Edits to a nanobody against an Rrf2 family regulator

The target is an Rrf2 family transcriptional regulator from Halobacteriovoraceae, or possibly one domain of it. The site is a mostly helical surface where hydrophobic side chains lie among charged ones.

The target sequence is: MKKNSRTSVAIHSVLHLSMMDRPVTSEELGQCQNTNPVMIRRILGDLKKAEIVDSEKGHGGGWILLKSPKAITFQDIFMALNDSLLPSPIELDEGENCLIMKEICSTMDEFLDEAEILLAKKLSKITIQSLINQIPKTN

The starting nanobody is: QVQLQESGGGLVQPGGSLRLSCAASGDVDSINLMGWYRQSPGKQRELVATINSLGFALHVYSVKGRFTISRENAKNAWYLQMNSLKPEDTGVYYCHAVLYNAEESWGQGTQVTVSS

Folding the sequences together gives this model.
Amino acid sequence: MKKNSRTSVAIHSVLHLSMMDRPVTSEELGQCQNTNPVMIRRILGDLKKAEIVDSEKGHGGGWILLKSPKAITFQDIFMALNDSLLPSPIELDEGENCLIMKEICSTMDEFLDEAEILLAKKLSKITIQSLINQIPKTN
Amino acid sequence: QVQLQESGGGLVQPGGSLRLSCAASGDVDSINLMGWYRQSPGKQRELVATINSLGFALHVYSVKGRFTISRENAKNAWYLQMNSLKPEDTGVYYCHAVLYNAEESWGQGTQVTVSS
């Protein structure tokens, strides 16, 4: 993948943390993903706000998981990033009086809300543990 | 396994409010996603709102701004606050749980009737 989305970086990082029994630095997570450590810190900061991860300071510090991989879902990660699962709706300029444009925005909002709920439900059924279980073991 | 019990349904006038409650028992720590569904007479059961274990809530368009799903972790209880009720909100409301192992559990339902 040439560009890592915020969600792709978050999922990869959580998977990486789940496979280690020690804190992992933003630099290490960034190397594995070929991603700037500043971007890693930003994304994991959002996951920390949602209590999915925590950070430890000092020598030997870094990021750790706060929840078992069995209890971390794709929905948890998507929602913690505050990203829309779907494209942004058309926004009206202030002072917009065109009834047609207002109706378009309302219709798009309704459609996107329904689609977002369906997608969120499907994502709630995918755990980090299920990804771990899909990784082939090397002999 | 998880058992769900709804309460709080009843008869209310248009524009009124009700608060539904769902109490969970059994392996409640395995609950991943809680939802409220409703079934109007002669129609399929439909989703109303969901809330996950981290408190992220989503509501269908028809109830946004009027209904609020919430969770009280200390009581293993979930709620649906229903305001500005309309006759089309009439139906049987079911509490629904999806467990982390993808198993699902349903409550028995509670009747909500919005009528003059």

Numbering runs sequentially along each chain, without an antibody scheme. Every structure here is computed, and the effect of each edit is inferred from those predictions, not measured. Each step edits the parent, the best binder so far.

We begin with leucine 33 to tyrosine in CDR1, plus tyrosine 100 to phenylalanine and glutamate 104 to tyrosine in CDR3. Given these edits, the model would expect greatly diminished binding. No reliable complex emerges. In the parent, Leu33 only grazes the target, Tyr100 rests on the target's Ala71 and Thr73, and Glu104 forms a salt bridge with its Lys125. Losing that charge pair may contribute.

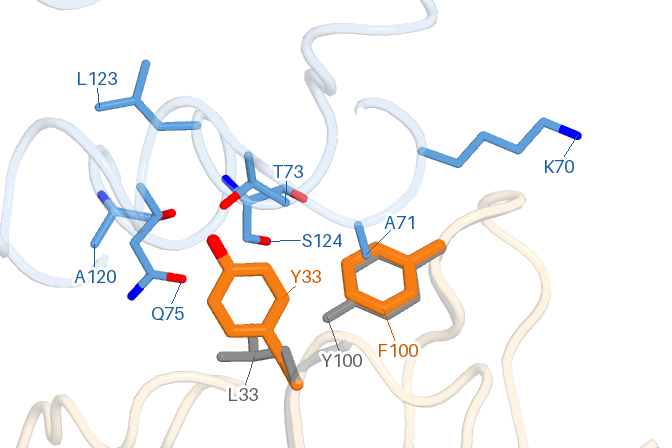
Leucine 33 to tyrosine and tyrosine 100 to phenylalanine, laid onto the parent's pose near target Ala71, Thr73 and Ser124, with old side chains gray, new ones orange and target residues blue. These views use one predicted model apiece and draw its polar contacts as dashes; only those that persist from model to model count as bonds in the text.

If valine 98 to isoleucine, tyrosine 100 to histidine and glutamate 103 to arginine were made, all in CDR3, binding would probably be improved. Val98 hardly reaches the target's Lys125, whereas the larger Ile98 lies against Lys121, Ser124 and Lys125. Lysine's hydrocarbon stem can make a good partner for such a side chain. His100 hydrogen-bonds to the backbone of the target's Lys70, as does the binder's Asn32, which leaves the backbone of Ser124. Position 103 makes no lasting contact either way. All three edits pass into the new parent.

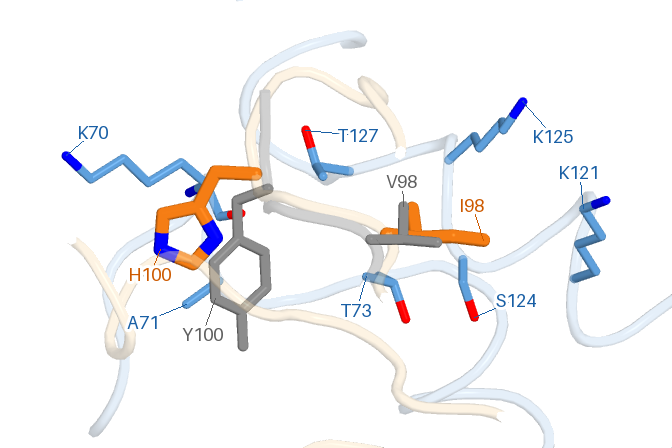
Tyrosine 100 to histidine and valine 98 to isoleucine, with target Lys70, Ala71, Lys121, Ser124 and Lys125.

Applied to this parent, threonine 50 to proline and phenylalanine 56 to tyrosine, in CDR2, are predicted to be highly detrimental to binding. Thr50 had touched the target's Ile117, and Phe56 its Met79 and Ala80, but the variant has no dependable pose. Proline lacks a backbone NH and may disturb the strand leading into the loop.

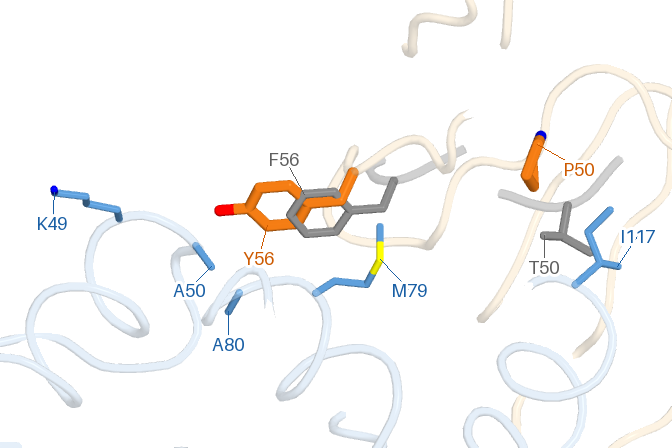
Phenylalanine 56 to tyrosine and threonine 50 to proline, with target Met79, Ala80 and Ile117.

Given leucine 58 to asparagine in CDR2 and isoleucine 98 to tryptophan, the model would expect much weaker binding. It cannot place the binder with confidence. Leu58 had covered the target's Glu116 and Ile117, a job less suited to a small amide, and tryptophan may be too bulky for the space beside the target's Lys121 and Lys125.

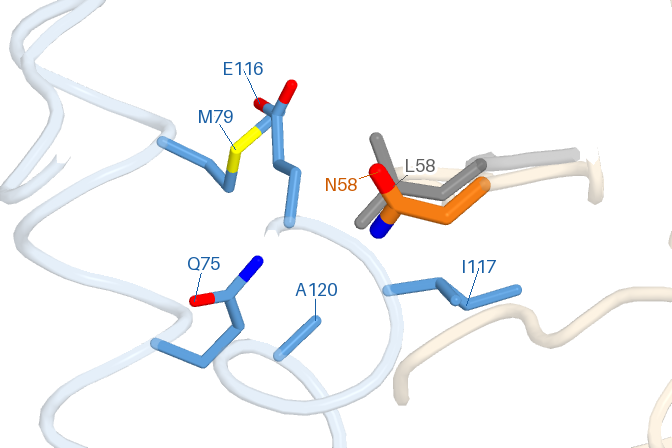
Leucine 58 to asparagine, with target Met79, Glu116 and Ile117.

If phenylalanine 56 to tyrosine and leucine 58 to asparagine were made together, binding would probably be compromised. Tyr56 still meets the target's Met79 and Ala80, while Asn58 keeps Ile117 but loses Glu116. The binder's Asn52 also gives up its hydrogen bond to the target's Gln75. Because a pose survives here, Pro50 and Trp98 are the likelier reasons it vanished in the previous two steps. The parent stays.

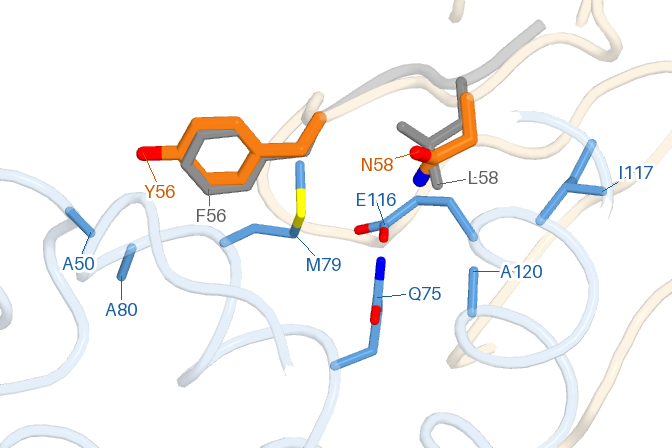
Leucine 58 to asparagine and phenylalanine 56 to tyrosine, with target Met79, Ala80, Glu116 and Ile117.

Leucine 33 to proline with isoleucine 98 to tyrosine is predicted to be very harmful to binding. Both original side chains lie against the target's Ser124, and without them no convincing pose is found. Proline could reshape CDR1, and an aromatic ring at 98 may again be too large.

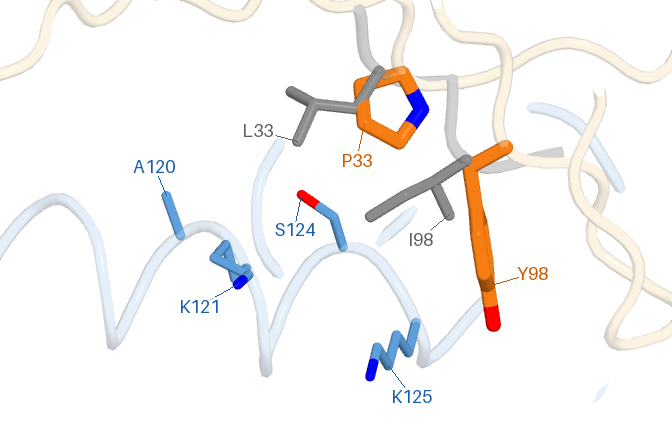
Isoleucine 98 to tyrosine and leucine 33 to proline, with target Lys121, Ser124 and Lys125.

Given leucine 54 to valine and leucine 58 to arginine, both in CDR2, the model would expect sharply diminished binding. The binder's placement becomes uncertain. Leu54 had reached the target's Ile52, Lys67 and Asp76, and valine may fall short. Arginine brings a long, charged side chain to the target's hydrophobic Ile117.

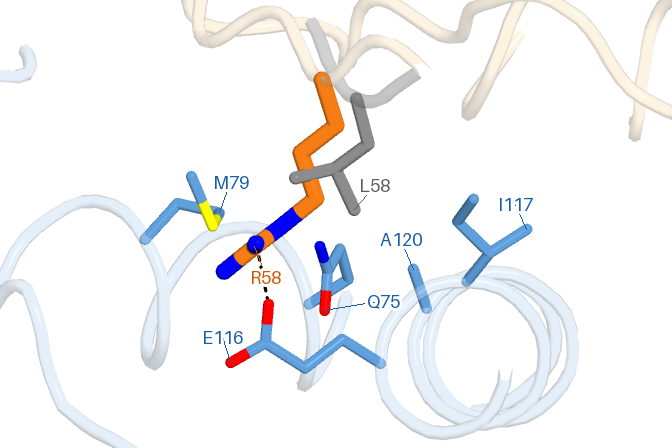
Leucine 58 to arginine, with target Met79, Glu116 and Ile117.

If leucine 33 to phenylalanine and histidine 100 to glutamate were made, binding would probably be improved. Where Leu33 touched the target's Ser124, the phenyl ring spreads across Gln75, Ala120, Lys121 and Ser124. Glu100 trades the histidine's backbone hydrogen bond for a salt bridge with the target's Lys70. Broader packing and charge pairing are both plausible causes, and this step cannot separate them. Both edits are carried forward.

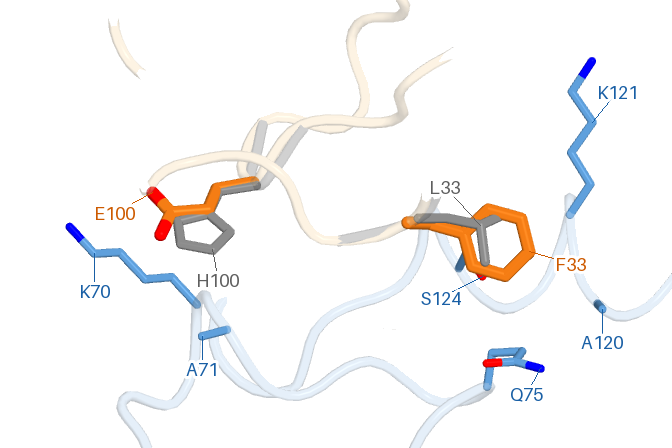
Leucine 33 to phenylalanine and histidine 100 to glutamate, with target Lys70, Gln75, Ala120, Lys121 and Ser124.

Aspartate 29 to serine in CDR1 and histidine 96 to glutamine at the base of CDR3 are predicted to be beneficial for binding. Position 29 has no stable contact before or after, and position 96 only brushes the target's Lys121 in both forms. The framework's Leu47 gains contact with that lysine, but the contacts do not really explain the result. This variant becomes the parent.

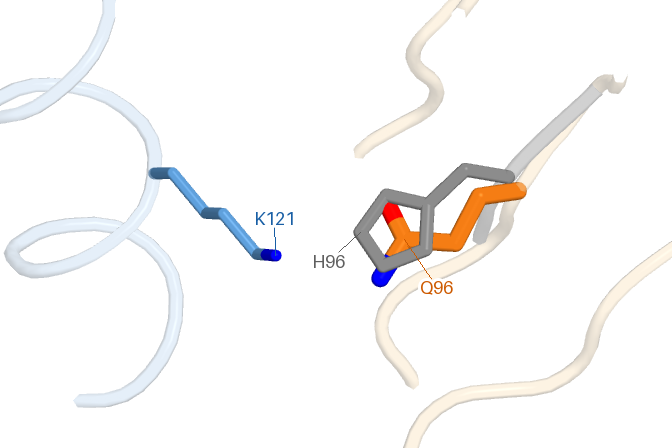
Histidine 96 to glutamine, with target Lys121.

Given threonine 50 to leucine and leucine 58 to glutamine, the model would expect far weaker binding. Leu50 shifts from the target's Ile117 to Ala120 and Lys121, and the binder's Phe33 loses those same residues, which suggests crowding. Gln58 loses the target's Glu116 and hydrogen-bonds to Gln75, while the binder's Asn52 loses its own bond there. The new contacts seem to displace existing ones.

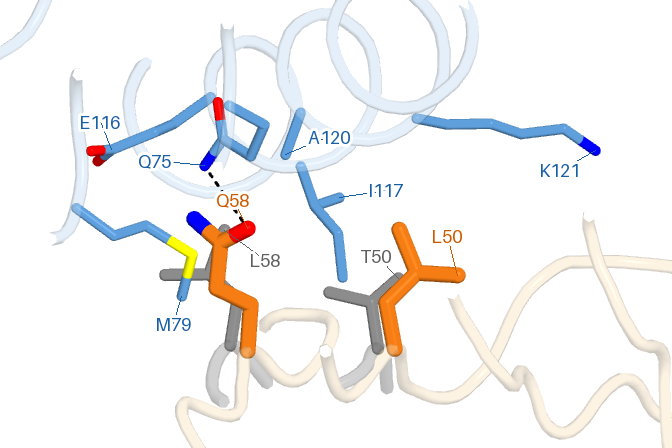
Leucine 58 to glutamine and threonine 50 to leucine, with target Gln75, Ile117, Ala120 and Lys121.

If phenylalanine 33 to aspartate and leucine 58 to phenylalanine were made, binding would probably be severely compromised. No trustworthy pose remains. Aspartate replaces the ring over the target's Ala120 with a small charged group that is costly to bury, and a rigid ring at 58 may not fit where leucine meets the target's Met79, Glu116 and Ile117.

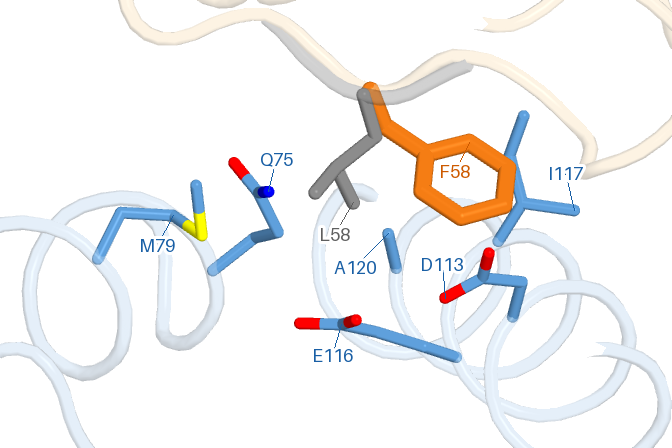
Leucine 58 to phenylalanine, laid onto the parent's pose near target Met79, Glu116 and Ile117.

Phenylalanine 33 to tyrosine, serine 53 to threonine in CDR2 and glutamate 104 to isoleucine are together predicted to be strongly detrimental to binding. The model settles on no clear complex. Ser53 was only at the fringe of the interface, but Glu104 paired with the target's Lys121 and Lys125, which isoleucine cannot do. The added hydroxyl at 33 may also be hard to accommodate.

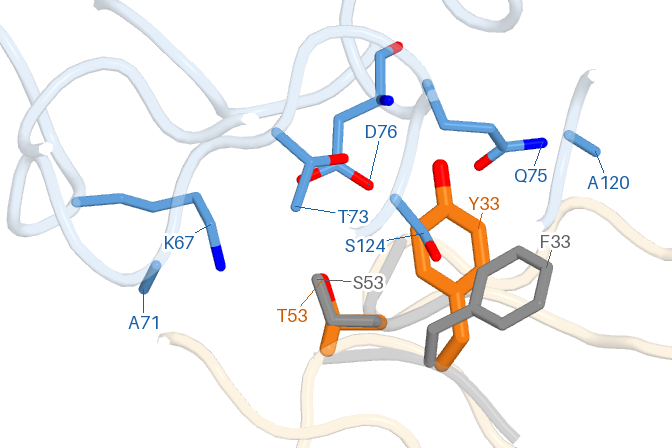
Phenylalanine 33 to tyrosine and serine 53 to threonine, laid onto the parent's pose near target Gln75, Asp76 and Ala120.

Given asparagine 52 to glutamine and serine 53 to arginine, in CDR2, the model would expect greatly reduced binding. The pose is again unresolved. Asn52 had hydrogen-bonded to the target's Gln75 and Asp76, and an extra methylene could push the amide out of position. Arginine may also be too large for the serine's place.

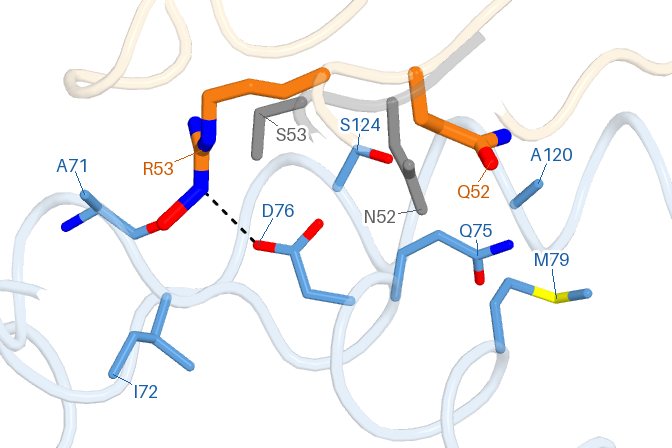
Asparagine 52 to glutamine and serine 53 to arginine, with target Ala71, Gln75 and Asp76.

If leucine 54 to asparagine and glutamate 100 to glutamine were made, binding would probably be badly compromised. Asn54 hydrogen-bonds to the target's Lys67 and the backbone of Ala50, but gives up the leucine's packing against Ile52, Lys67 and Asp76. Gln100 still touches the target's Lys70, without the salt bridge. The new hydrogen bonds apparently do not repay those losses.

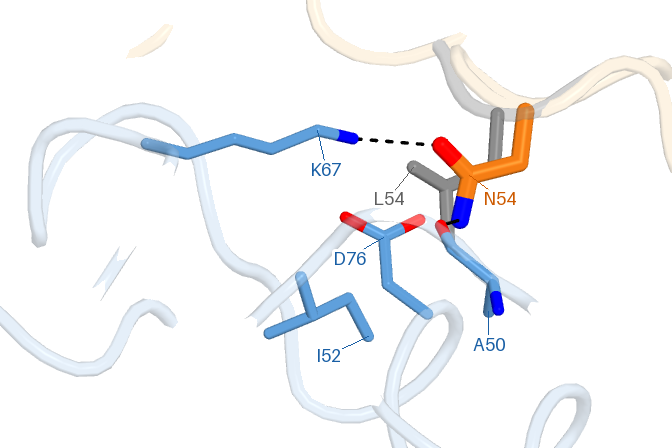
Leucine 54 to asparagine, with target Ala50, Ile52, Lys67 and Asp76.

Serine 53 to arginine, leucine 54 to glutamine and leucine 58 to tyrosine are predicted to be very damaging to binding. There is no credible pose to inspect. The edits remove the leucines that meet the target's Ile52 and Ile117 and add bulk at 53, so any of them could be responsible.

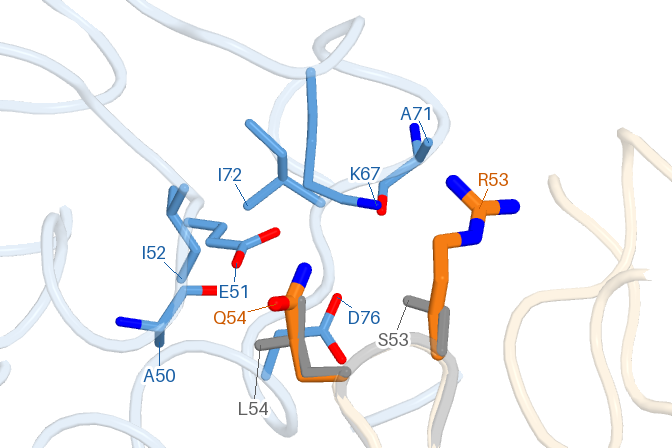
Leucine 54 to glutamine and serine 53 to arginine, laid onto the parent's pose near target Ile52, Lys67 and Asp76.

Given phenylalanine 33 to tyrosine and glutamate 100 to isoleucine, the model would expect heavily diminished binding. Tyr33 keeps the target's Lys121 and Ser124 but loses Gln75 and Ala120, perhaps because its hydroxyl shifts the ring. Ile100 rests on the target's Lys70 but cannot pair with its charge.

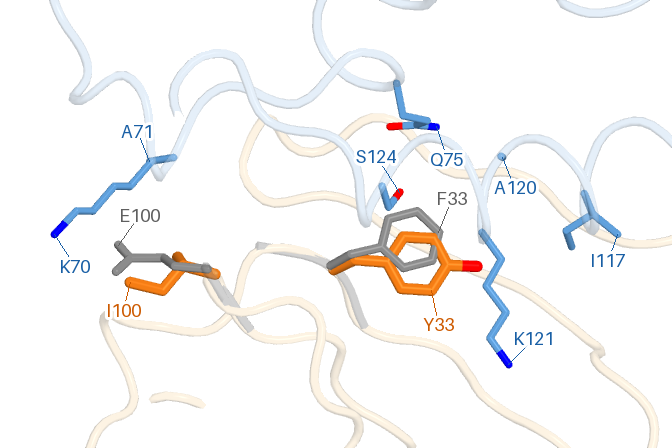
Phenylalanine 33 to tyrosine and glutamate 100 to isoleucine, with target Lys70, Gln75, Ala120 and Ser124.

If alanine 57 to phenylalanine in CDR2, glutamate 100 to glutamine and glutamate 104 to tyrosine were made, binding would probably be far weaker. No firm pose is predicted. Ala57 only skimmed the target's Met79, while the glutamates paired with its Lys70, Lys121 and Lys125. Losing both charges is a likely cause, though the new ring at 57 may contribute.

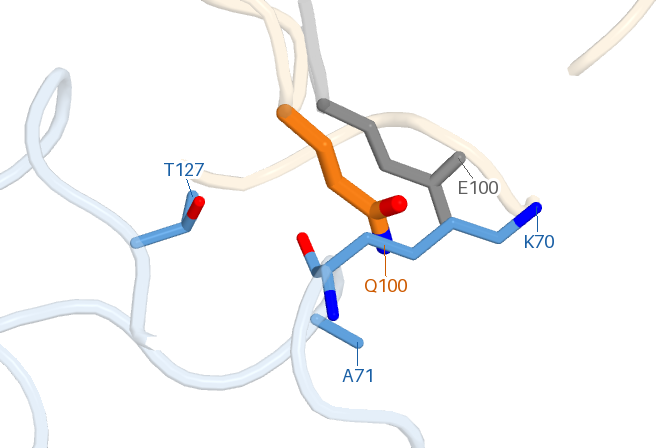
Glutamate 100 to glutamine, laid onto the parent's pose near target Lys70, Ala71 and Thr127.

The best design overall comes from the ninth step and carries Ser29, Phe33, Gln96, Ile98, Glu100 and Arg103. Its modelled interface is confident, and it is predicted to bind far better than the start.

Its sequence is: QVQLQESGGGLVQPGGSLRLSCAASGDVSSINFMGWYRQSPGKQRELVATINSLGFALHVYSVKGRFTISRENAKNAWYLQMNSLKPEDTGVYYCQAILENARESWGQGTQVTVSS

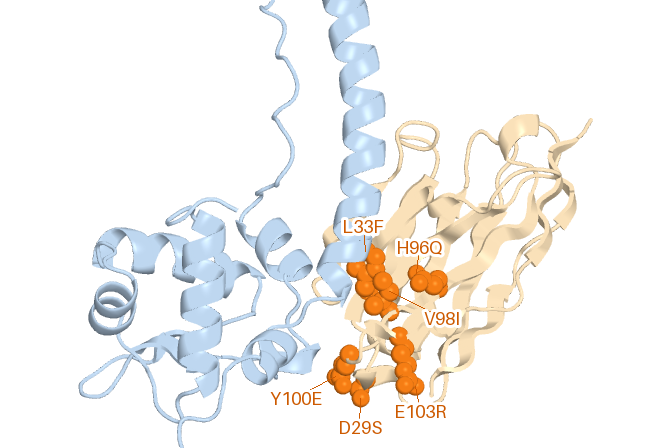
The final complex, with the target pale blue, the binder pale orange and side chains that differ from the start as orange spheres.

So what does this target want? Edits came in groups, so each preference is an inference. The predictions favor glutamates at binder positions 100 and 104, facing the target's Lys70, Lys121 and Lys125. They favor phenylalanine at 33 and isoleucine at 98 around the target's Ser124. In CDR2, they favor leucine at 54 against the target's Ile52, phenylalanine at 56 and leucine at 58 over its Met79 and Ile117, a compact threonine at 50, and asparagine at 52 bonding to its Gln75 and Asp76.

The framework contributes too, though it was not varied at these positions: Tyr37 and Tyr61 hydrogen-bond to the target's Lys121 and Ser106, Leu47 and Val60 cover its Ile117, and Lys64 pairs with its Asp113. The predictions argue against removing the glutamates' charges, replacing the CDR2 leucines with polar residues, putting proline at 33 or 50, and adding a hydroxyl at 33 or bulk at 50, 53, 58 or 98.